Engineer: The target is the PCI domain of eukaryotic translation initiation factor 3 subunit M from Chaetomium globosum.

Target sequence: DDEDSYRYLIKAIATFGREDQDEITSEEAQKLSLKAVRLAISHPARFDFQDLRILPSVQALGDSHPVYSQLLDIFIEQDLEDYNDFKDEHEGWVEKEKLDNEKLQRKMRLLTFASLAASTPNREIPYANIAKALQIPSEEVEMWTIDVVRAKLVEGRLSQQQKVFLVHRTTY

Starting minibinder sequence: NELERRLEVELEYAYLRYKRAQRRAKIQMDYVRGEAAEEGGEEAEAEAERQIKEILQVVQNAYDEVEEYERLLAIARAQ

Co-folded model of the target and the binder:
């Protein structure tokens, strides 16, 4: 089971450093931590990374694998524009690491929408602002909004008359 | 020092949230200003100013969080 395997992996990583602090930077801890990062950012339905980010071995990746650490930070606290800048900064790296750009970009669009919704004070997001933030054509705004609601990242309704998304609740 | 390391990570994340808040505020304020310019008049301008104040408060809150972690980190390093 894919979800059970991920949860087991997180638990295994959490054991590093309990008896010996040197375990946190060990080759095995790095290997499992990189595996967990790759699985987490690639999974189409995973949007919460708190259980991963708090792990000392994952945090230690900032020293040993700074590009992976930068990518994880993007998915945790940044947006689509940062992912595009990352790809420009590290040309070809995503493909070299056998990660799927289209899946990562899609997830970044969903996460970007969710955080835009959470930071909108009057709880109305104009279609134009959605299109700008997600870097999509205006005619795709409603499709992406439906996807974000289906992913349970936000609750709300589209108003085609006003060309806004009315935010009722945000999860992320 | 474990506390120091944790605070350095949290400061980095707070800074990233602040930068993201700035970018989103620009998109939101550009829209609000454009709507006010299209409608025109004192009431439209007053409403835009009120909305911009709310948008900027979100950015200020994110910046305040950065300053709080900088303060905590400075305390931790002094020990």
């Amino acid at each position: 089971d894919d979800e059970d395997s991920y949860r087991y992996l997180i638990k295994a990583i959490a054991t590093f450093g309990r008896e010996d602090q040197d375990e946190i930077t060990s080759e095995e801890a790095q290997k499992l931590s990189l595996k967990a990062v790759r699985l987490a950012i690639s999974h189409p339905a995973r949007f919460d990374f708190q259980d991963l980010r708090i792990l000392p071995s994952v945090q230690a990746l900032g020293d040993s694998h700074p590009v992976y650490s930068q990518l994880l930070d993007i998915f945790i606290e940044q947006d689509l524009e940062d992912y595009n800048d990352f790809k420009d900064e590290h040309e070809g790296w995503v493909e070299k690491e056998k990660l799927d750009n289209e899946k990562l970009q899609r997830k970044m669009r969903l996460l970007t929408f969710a955080s835009l919704a959470a930071s909108t004070p009057n709880r109305e997001i104009p279609y134009a602002n959605i299109a700008k933030a997600l870097q999509i054509p205006s005619e795709e705004v409603e499709m992406w909004t439906i996807d974000v609601v289906r992913a349970k990242l936000v609750e709300g309704r589209l108003s085609q008359q006003q060309k806004v998304f009315l935010v009722h609740r945000t999860t992320y | 020092n474990e506390l120091e390391r944790r605070l350095e990570v949290e400061l980095e994340y707070a800074y990233l949230r602040y930068k993201r808040a700035q970018r989103r505020a620009k998109i939101q304020m550009d829209y609000v200003r454009g709507e006010a310019a299209e409608e025109g008049g004192e009431e439209a301008e007053a409403e835009a100013e009120r909305q911009i104040k709310e948008i900027l408060q979100v950015v200020q809150n994110a910046y305040d969080e950065v300053e709080e972690y900088e303060r905590l980190l400075a305390i931790a390093r002094a020990q």

Analyst: Every structure and outcome here is computed, not measured.

Engineer: Binder Glu10 forms a salt bridge with target Arg53, and binder Gln28 hydrogen-bonds to the target's Thr120 and Ser119 backbone. Would E10D with Q28S be a step backward?

Analyst: Yes, predicted binding worsens sharply, and no reliable pose emerges. Both shorter side chains may fall short of their partners, but their effects can't be separated.

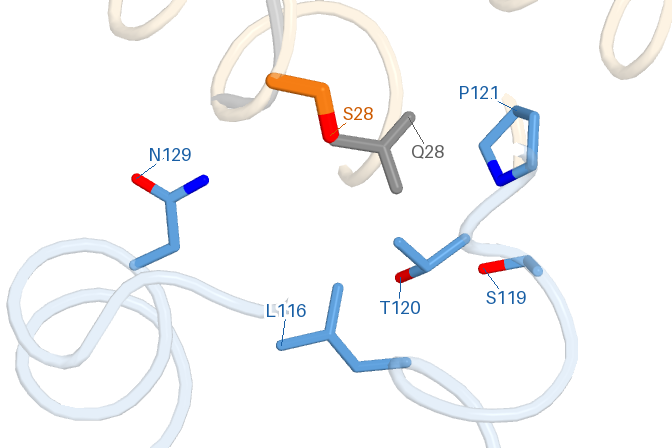
Q28S overlaid on the parent's pose near target Ser119 and Thr120, with the old side chain gray, the new one orange and target residues blue. Each close-up shows one of several predicted models, with close polar atoms joined by dashes; a bond that most other predictions lack is treated as absent in the text.

Engineer: Binder Arg5 only grazes target Gln59. How would affinity compare with R5L alone?

Analyst: Predicted affinity is far lower than the parent's, and the binder's placement is uncertain. So faint a contact doesn't explain the drop.

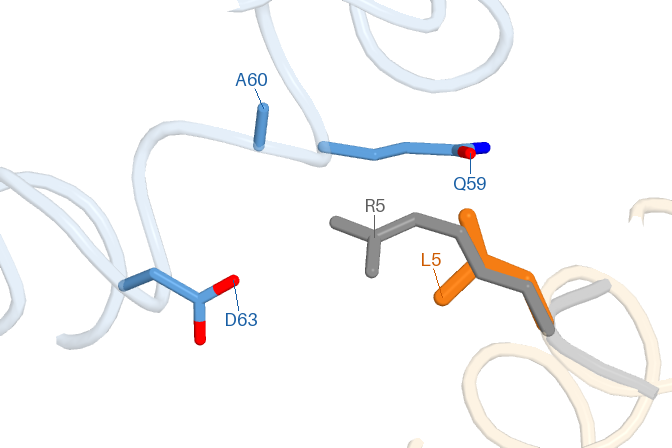
R5L overlaid on the parent's pose near target Gln59, Ala60 and Asp63.

Engineer: True or false: with E10L, replacing the glutamate paired with target Arg53, the binder no longer matches the parent.

Analyst: True, it is predicted to bind far less well, with no dependable pose. Leucine probably leaves that arginine without a polar partner.

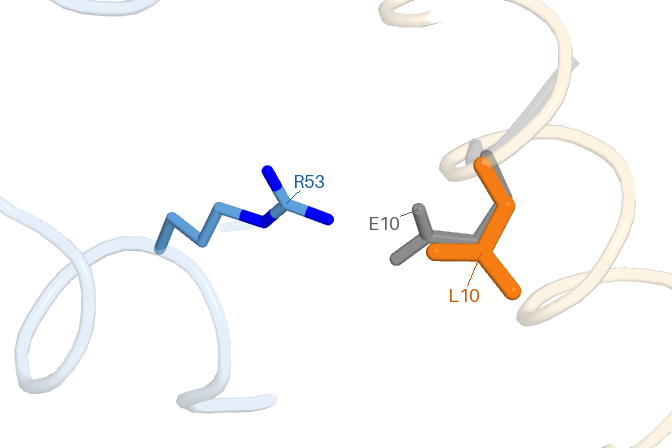
E10L overlaid on the parent's pose beside target Arg53.

Engineer: Binder Leu16 rests against target Asp73, Glu77 and Gln78. Would L16H be a setback?

Analyst: Yes, modelled binding worsens. The new contacts are uncertain, but histidine's polar ring may fit there less easily than leucine.

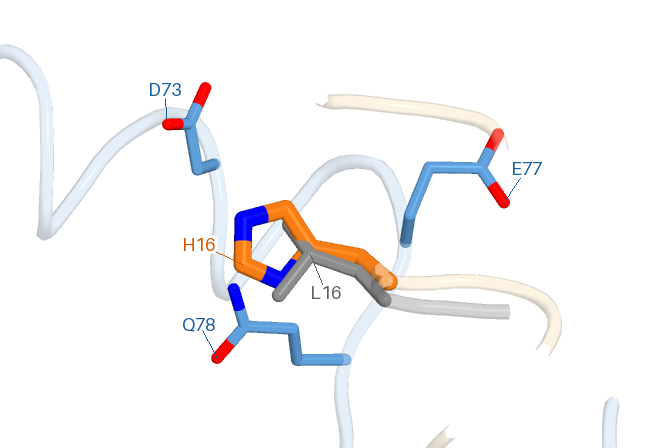
L16H beside target Asp73, Glu77 and Gln78.

Engineer: Binder Arg17 makes a salt bridge to target Glu77, though it lies near the like charge of target Arg53. Imagine changing only R17N. How does affinity compare?

Analyst: It is predicted to be much lower, with no settled pose. This parent may depend on that bridge, or asparagine may suit the helix poorly.

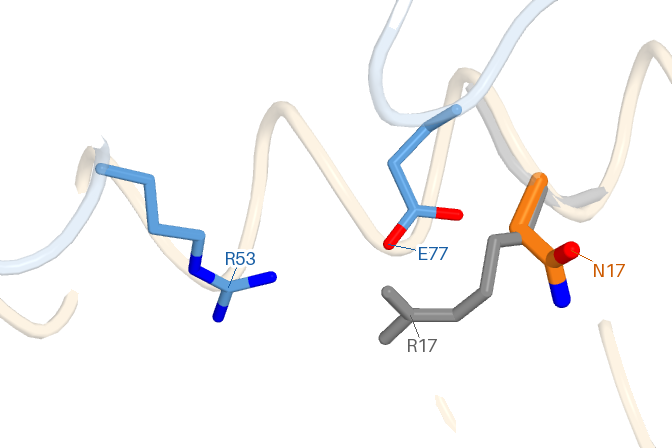
R17N overlaid on the parent's pose near target Arg53 and Glu77.

Engineer: Binder Leu16 touches target Asp73, Glu77 and Gln78, while binder Arg24 hydrogen-bonds to target Ser115 and leans on target Leu116. True or false: L16M with R24E weakens binding.

Analyst: True, and the predicted loss is large, leaving no trustworthy pose. Nearby target Asp79 could repel the new glutamate, though methionine may also contribute.

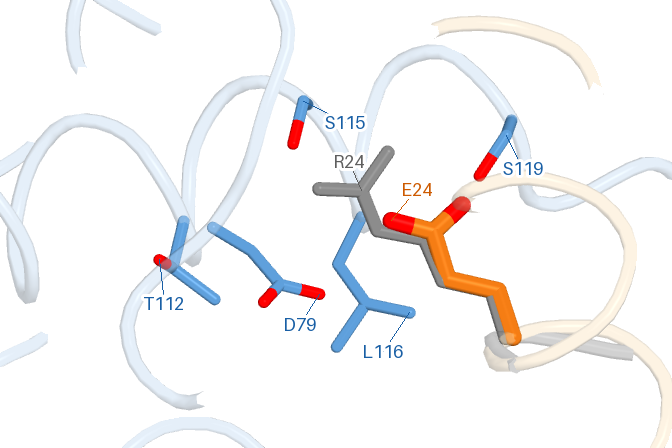
R24E overlaid on the parent's pose near target Asp79, Ser115 and Leu116.

Engineer: Binder Tyr13 nestles against target Arg53, Asp73, Ile76 and Glu77, hydrogen-bonding to the aspartate. Would Y13E be a step backward?

Analyst: Yes, a long one in the prediction, with the pose unresolved. Glutamate likely sacrifices the ring's packing while bringing negative charge to an acidic patch.

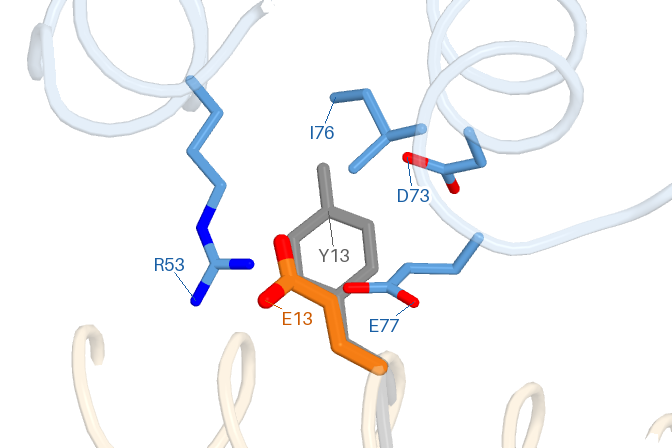
Y13E overlaid on the parent's pose among target Arg53, Asp73, Ile76 and Glu77.

Engineer: Suppose that same tyrosine gives way to a positive charge, Y13K. How would affinity compare?

Analyst: Computed affinity is far below the parent's, again without a clear pose. Since both charges fare badly, the aromatic ring's fit is probably what counts.

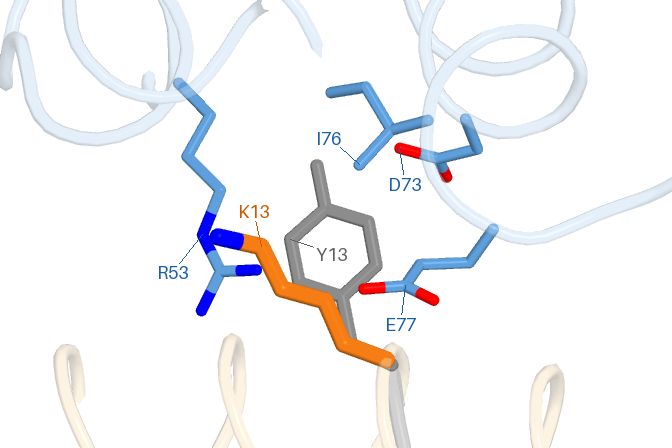
Y13K overlaid on the parent's pose among target Arg53, Asp73, Ile76 and Glu77.

Engineer: Binder Arg20 lies against target Glu77 and Gln78, hydrogen-bonding to both backbones and forming a salt bridge with the glutamate. True or false: R20K binds less well than the parent.

Analyst: False; it is predicted to bind far better, and this variant becomes the parent. Lysine still touches both residues, keeps the backbone bond to target Glu77 and contacts target Ser115, but lacks the salt bridge. Its slimmer tip may fit better, though the contacts don't fully explain the gain.

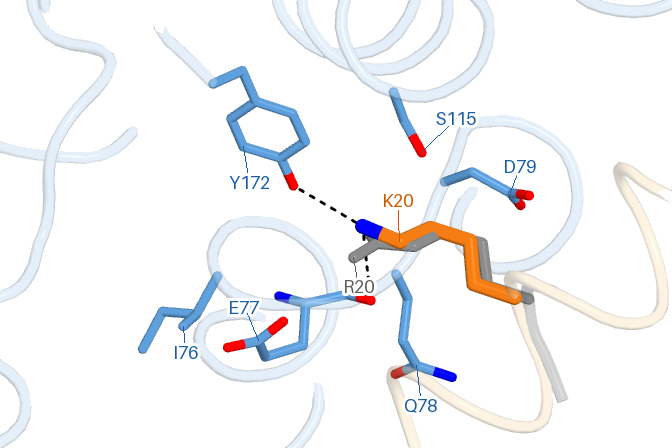
R20K near target Glu77, Gln78, Asp79 and Ser115.

Engineer: Would E10N, taking the charge off the binder's partner for target Arg53, set us back?

Analyst: Yes, predicted binding worsens. Asparagine hydrogen-bonds to that arginine, which is probably a poorer link than the salt bridge.

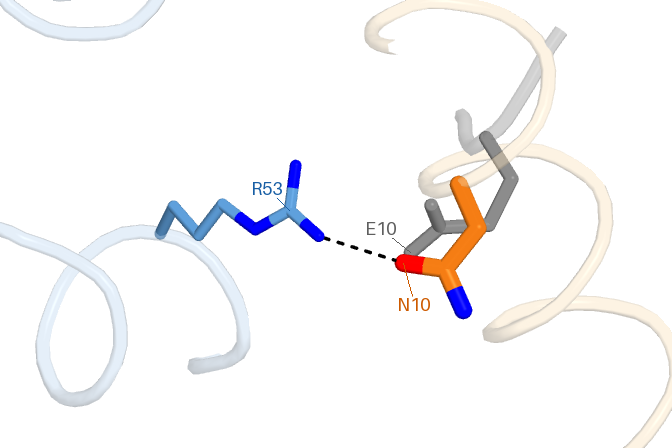
E10N beside target Arg53.

Engineer: Binder Glu12 sits close to another negative charge, target Asp73. Picture a variant differing only by E12K. Where does its affinity fall?

Analyst: Predicted affinity is higher, so this is the new parent. Lysine forms a salt bridge with that aspartate, plausibly turning repulsion into attraction.

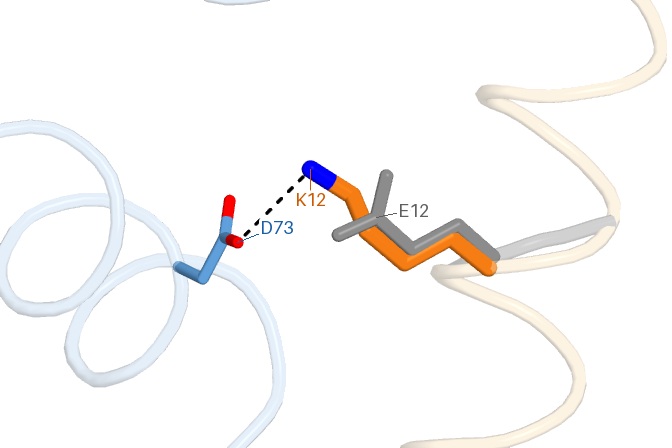
E12K beside target Asp73.

Engineer: Binder Arg6 just brushes target Ile54. Binder Arg24 now pairs with target Asp79, hydrogen-bonds to target Ser115 and touches target Leu116. True or false: R6Q with R24N costs affinity.

Analyst: False; modelled binding is much stronger, and both substitutions carry forward. Binder Gln6 has no lasting contact. Binder Asn24 gives up the salt bridge but hydrogen-bonds to target Ser115 and Ser119, while binder Lys20 trades a bond to target Ser115 for a salt bridge with target Glu77. A compact amide may suit those serines, but neither substitution can take sole credit.

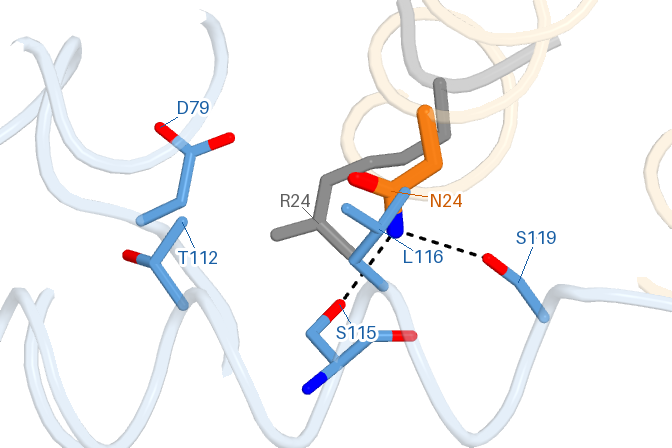
R24N near target Asp79, Ser115, Leu116 and Ser119.

Engineer: Binder Lys12 pairs with target Asp73. Would reverting it, K12E, be a step backward?

Analyst: No, the prediction is more like standing still, and the parent keeps lysine. Glutamate makes no stable target contact. The bridge seems to matter less in this parent than when it was introduced.

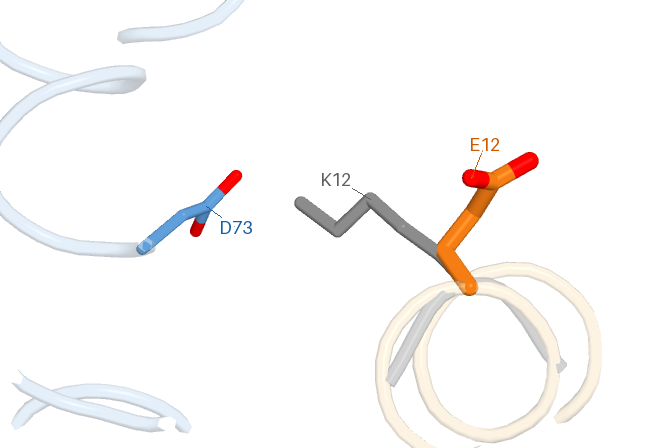
K12E beside target Asp73.

Engineer: Binder Arg5 now has no persistent contact, and binder Arg17 still bridges to target Glu77. How would a variant with R5Y and R17S compare?

Analyst: Expected affinity is roughly unchanged, so the parent stays. Binder Tyr5 rests on target Gln59, and binder Ser17 hydrogen-bonds to target Glu77, which loses its contact with binder Tyr13. The bridge may be dispensable here, or the substitutions may offset each other.

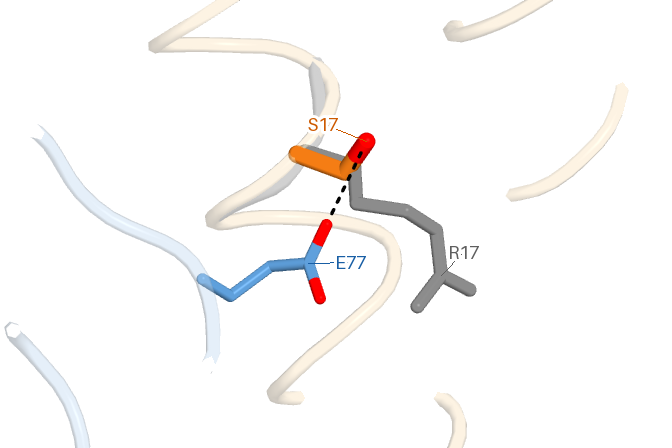
R17S beside target Glu77.

Engineer: Binder Asn24 hydrogen-bonds to target Ser115 and Ser119. True or false: with N24Y, the binder falls behind the parent.

Analyst: False; it is predicted to bind about as well, and asparagine stays. Tyrosine lies across target Ser115, Leu116 and Ser119 and hydrogen-bonds to target Asp79, while binder Lys20 loses its salt bridge. The gains and losses may cancel.

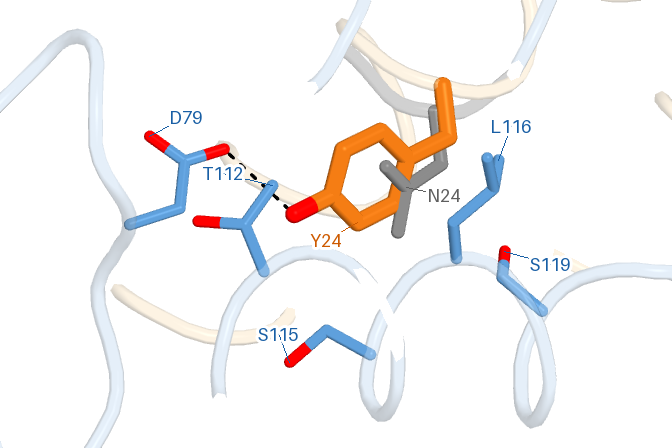
N24Y near target Asp79, Ser115, Leu116 and Ser119.

Engineer: Binder Lys20 contacts target Glu77, Gln78 and Ser115, and binder Arg23 forms salt bridges with target Asp79, Glu81 and Asp82. Would K20R with R23F be a setback?

Analyst: Yes, predicted binding falls steeply. The pose shifts, and neither new residue keeps hold of the target. Phenylalanine cannot pair with the acidic cluster, and arginine at binder position 20 fared worse before, so either could be responsible.

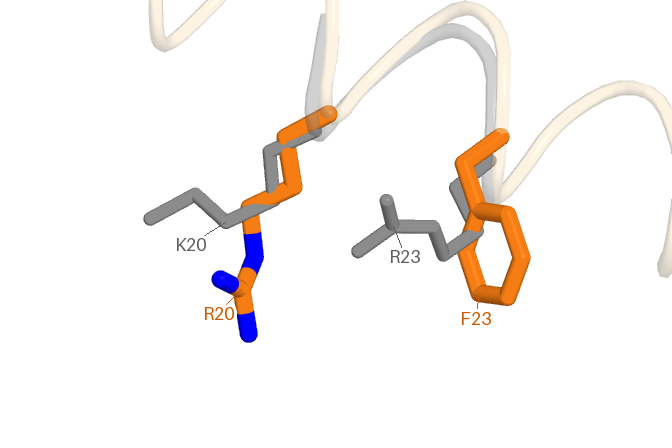
K20R and R23F, with the parent overlaid on the variant's pose.

Engineer: Binder Tyr31 sits against target Pro126, Ala128 and Asn129. Imagine Y31W alone. How does affinity compare?

Analyst: Computed affinity is comparable, and tyrosine stays. Tryptophan touches the same residues, suggesting either ring can cover this patch.

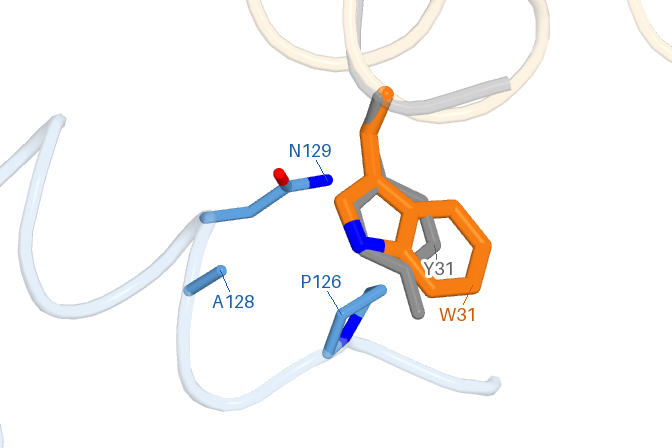
Y31W against target Pro126, Ala128 and Asn129.

Engineer: True or false: R17Y, replacing the arginine that bridges to target Glu77, weakens binding.

Analyst: False; predicted binding is about the same, and the parent is kept. Tyrosine leans on that glutamate without a salt bridge. Binder Tyr13 loses contact with it, while binder Lys20 gains contact with target Asp79. This parent apparently needs no charge at position 17.

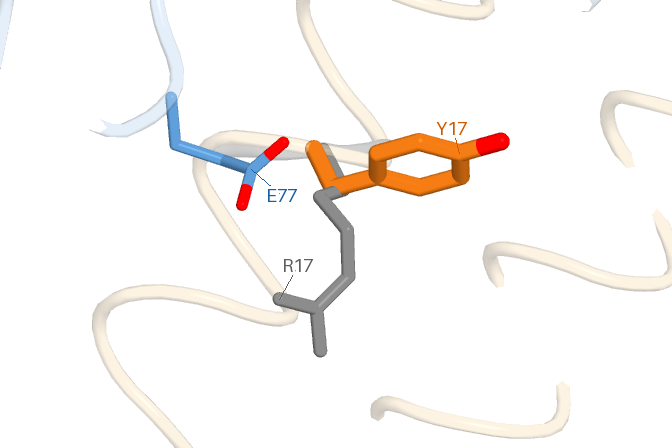
R17Y beside target Glu77.

Engineer: Which design is best overall?

Analyst: The one carrying R6Q, E12K, R20K and R24N. It is predicted to bind far better than the start, with a confidently modelled interface.

Final sequence: NELERQLEVELKYAYLRYKKAQRNAKIQMDYVRGEAAEEGGEEAEAEAERQIKEILQVVQNAYDEVEEYERLLAIARAQ

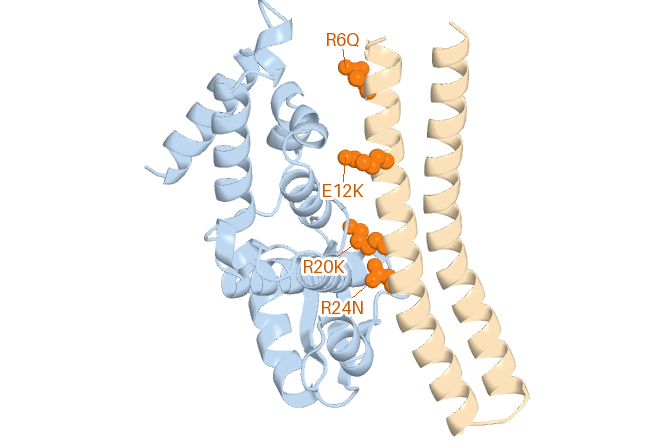
The whole final complex, with the target pale blue, the binder pale orange and side chains that differ from the start as orange spheres.

Engineer: What does this target want from a binder?

Analyst: The predictions favor a first helix that presents positive charges to the target's acidic stretch: lysine rather than arginine at binder position 20 for target Glu77, and probably arginine at 23 for target Asp79, Glu81 and Asp82. Lysine at 12 helps in one parent but makes little difference in another. They also favor glutamate at binder position 10 for target Arg53, with tyrosine at 13 and leucine at 16 for packing.

Farther along the binder, asparagine or tyrosine at 24 suits the target's serines, and tyrosine or tryptophan serves at 31. Position 17 is sensitive in the starting design but tolerates a neutral residue in the final one.

The predictions argue against a neutral residue at binder position 10, a charge at 13, histidine at 16 and, for unclear reasons, leucine at 5. Aspartate at 10, phenylalanine at 23, glutamate at 24 and serine at 28 are also suspect, though each appears only alongside another substitution.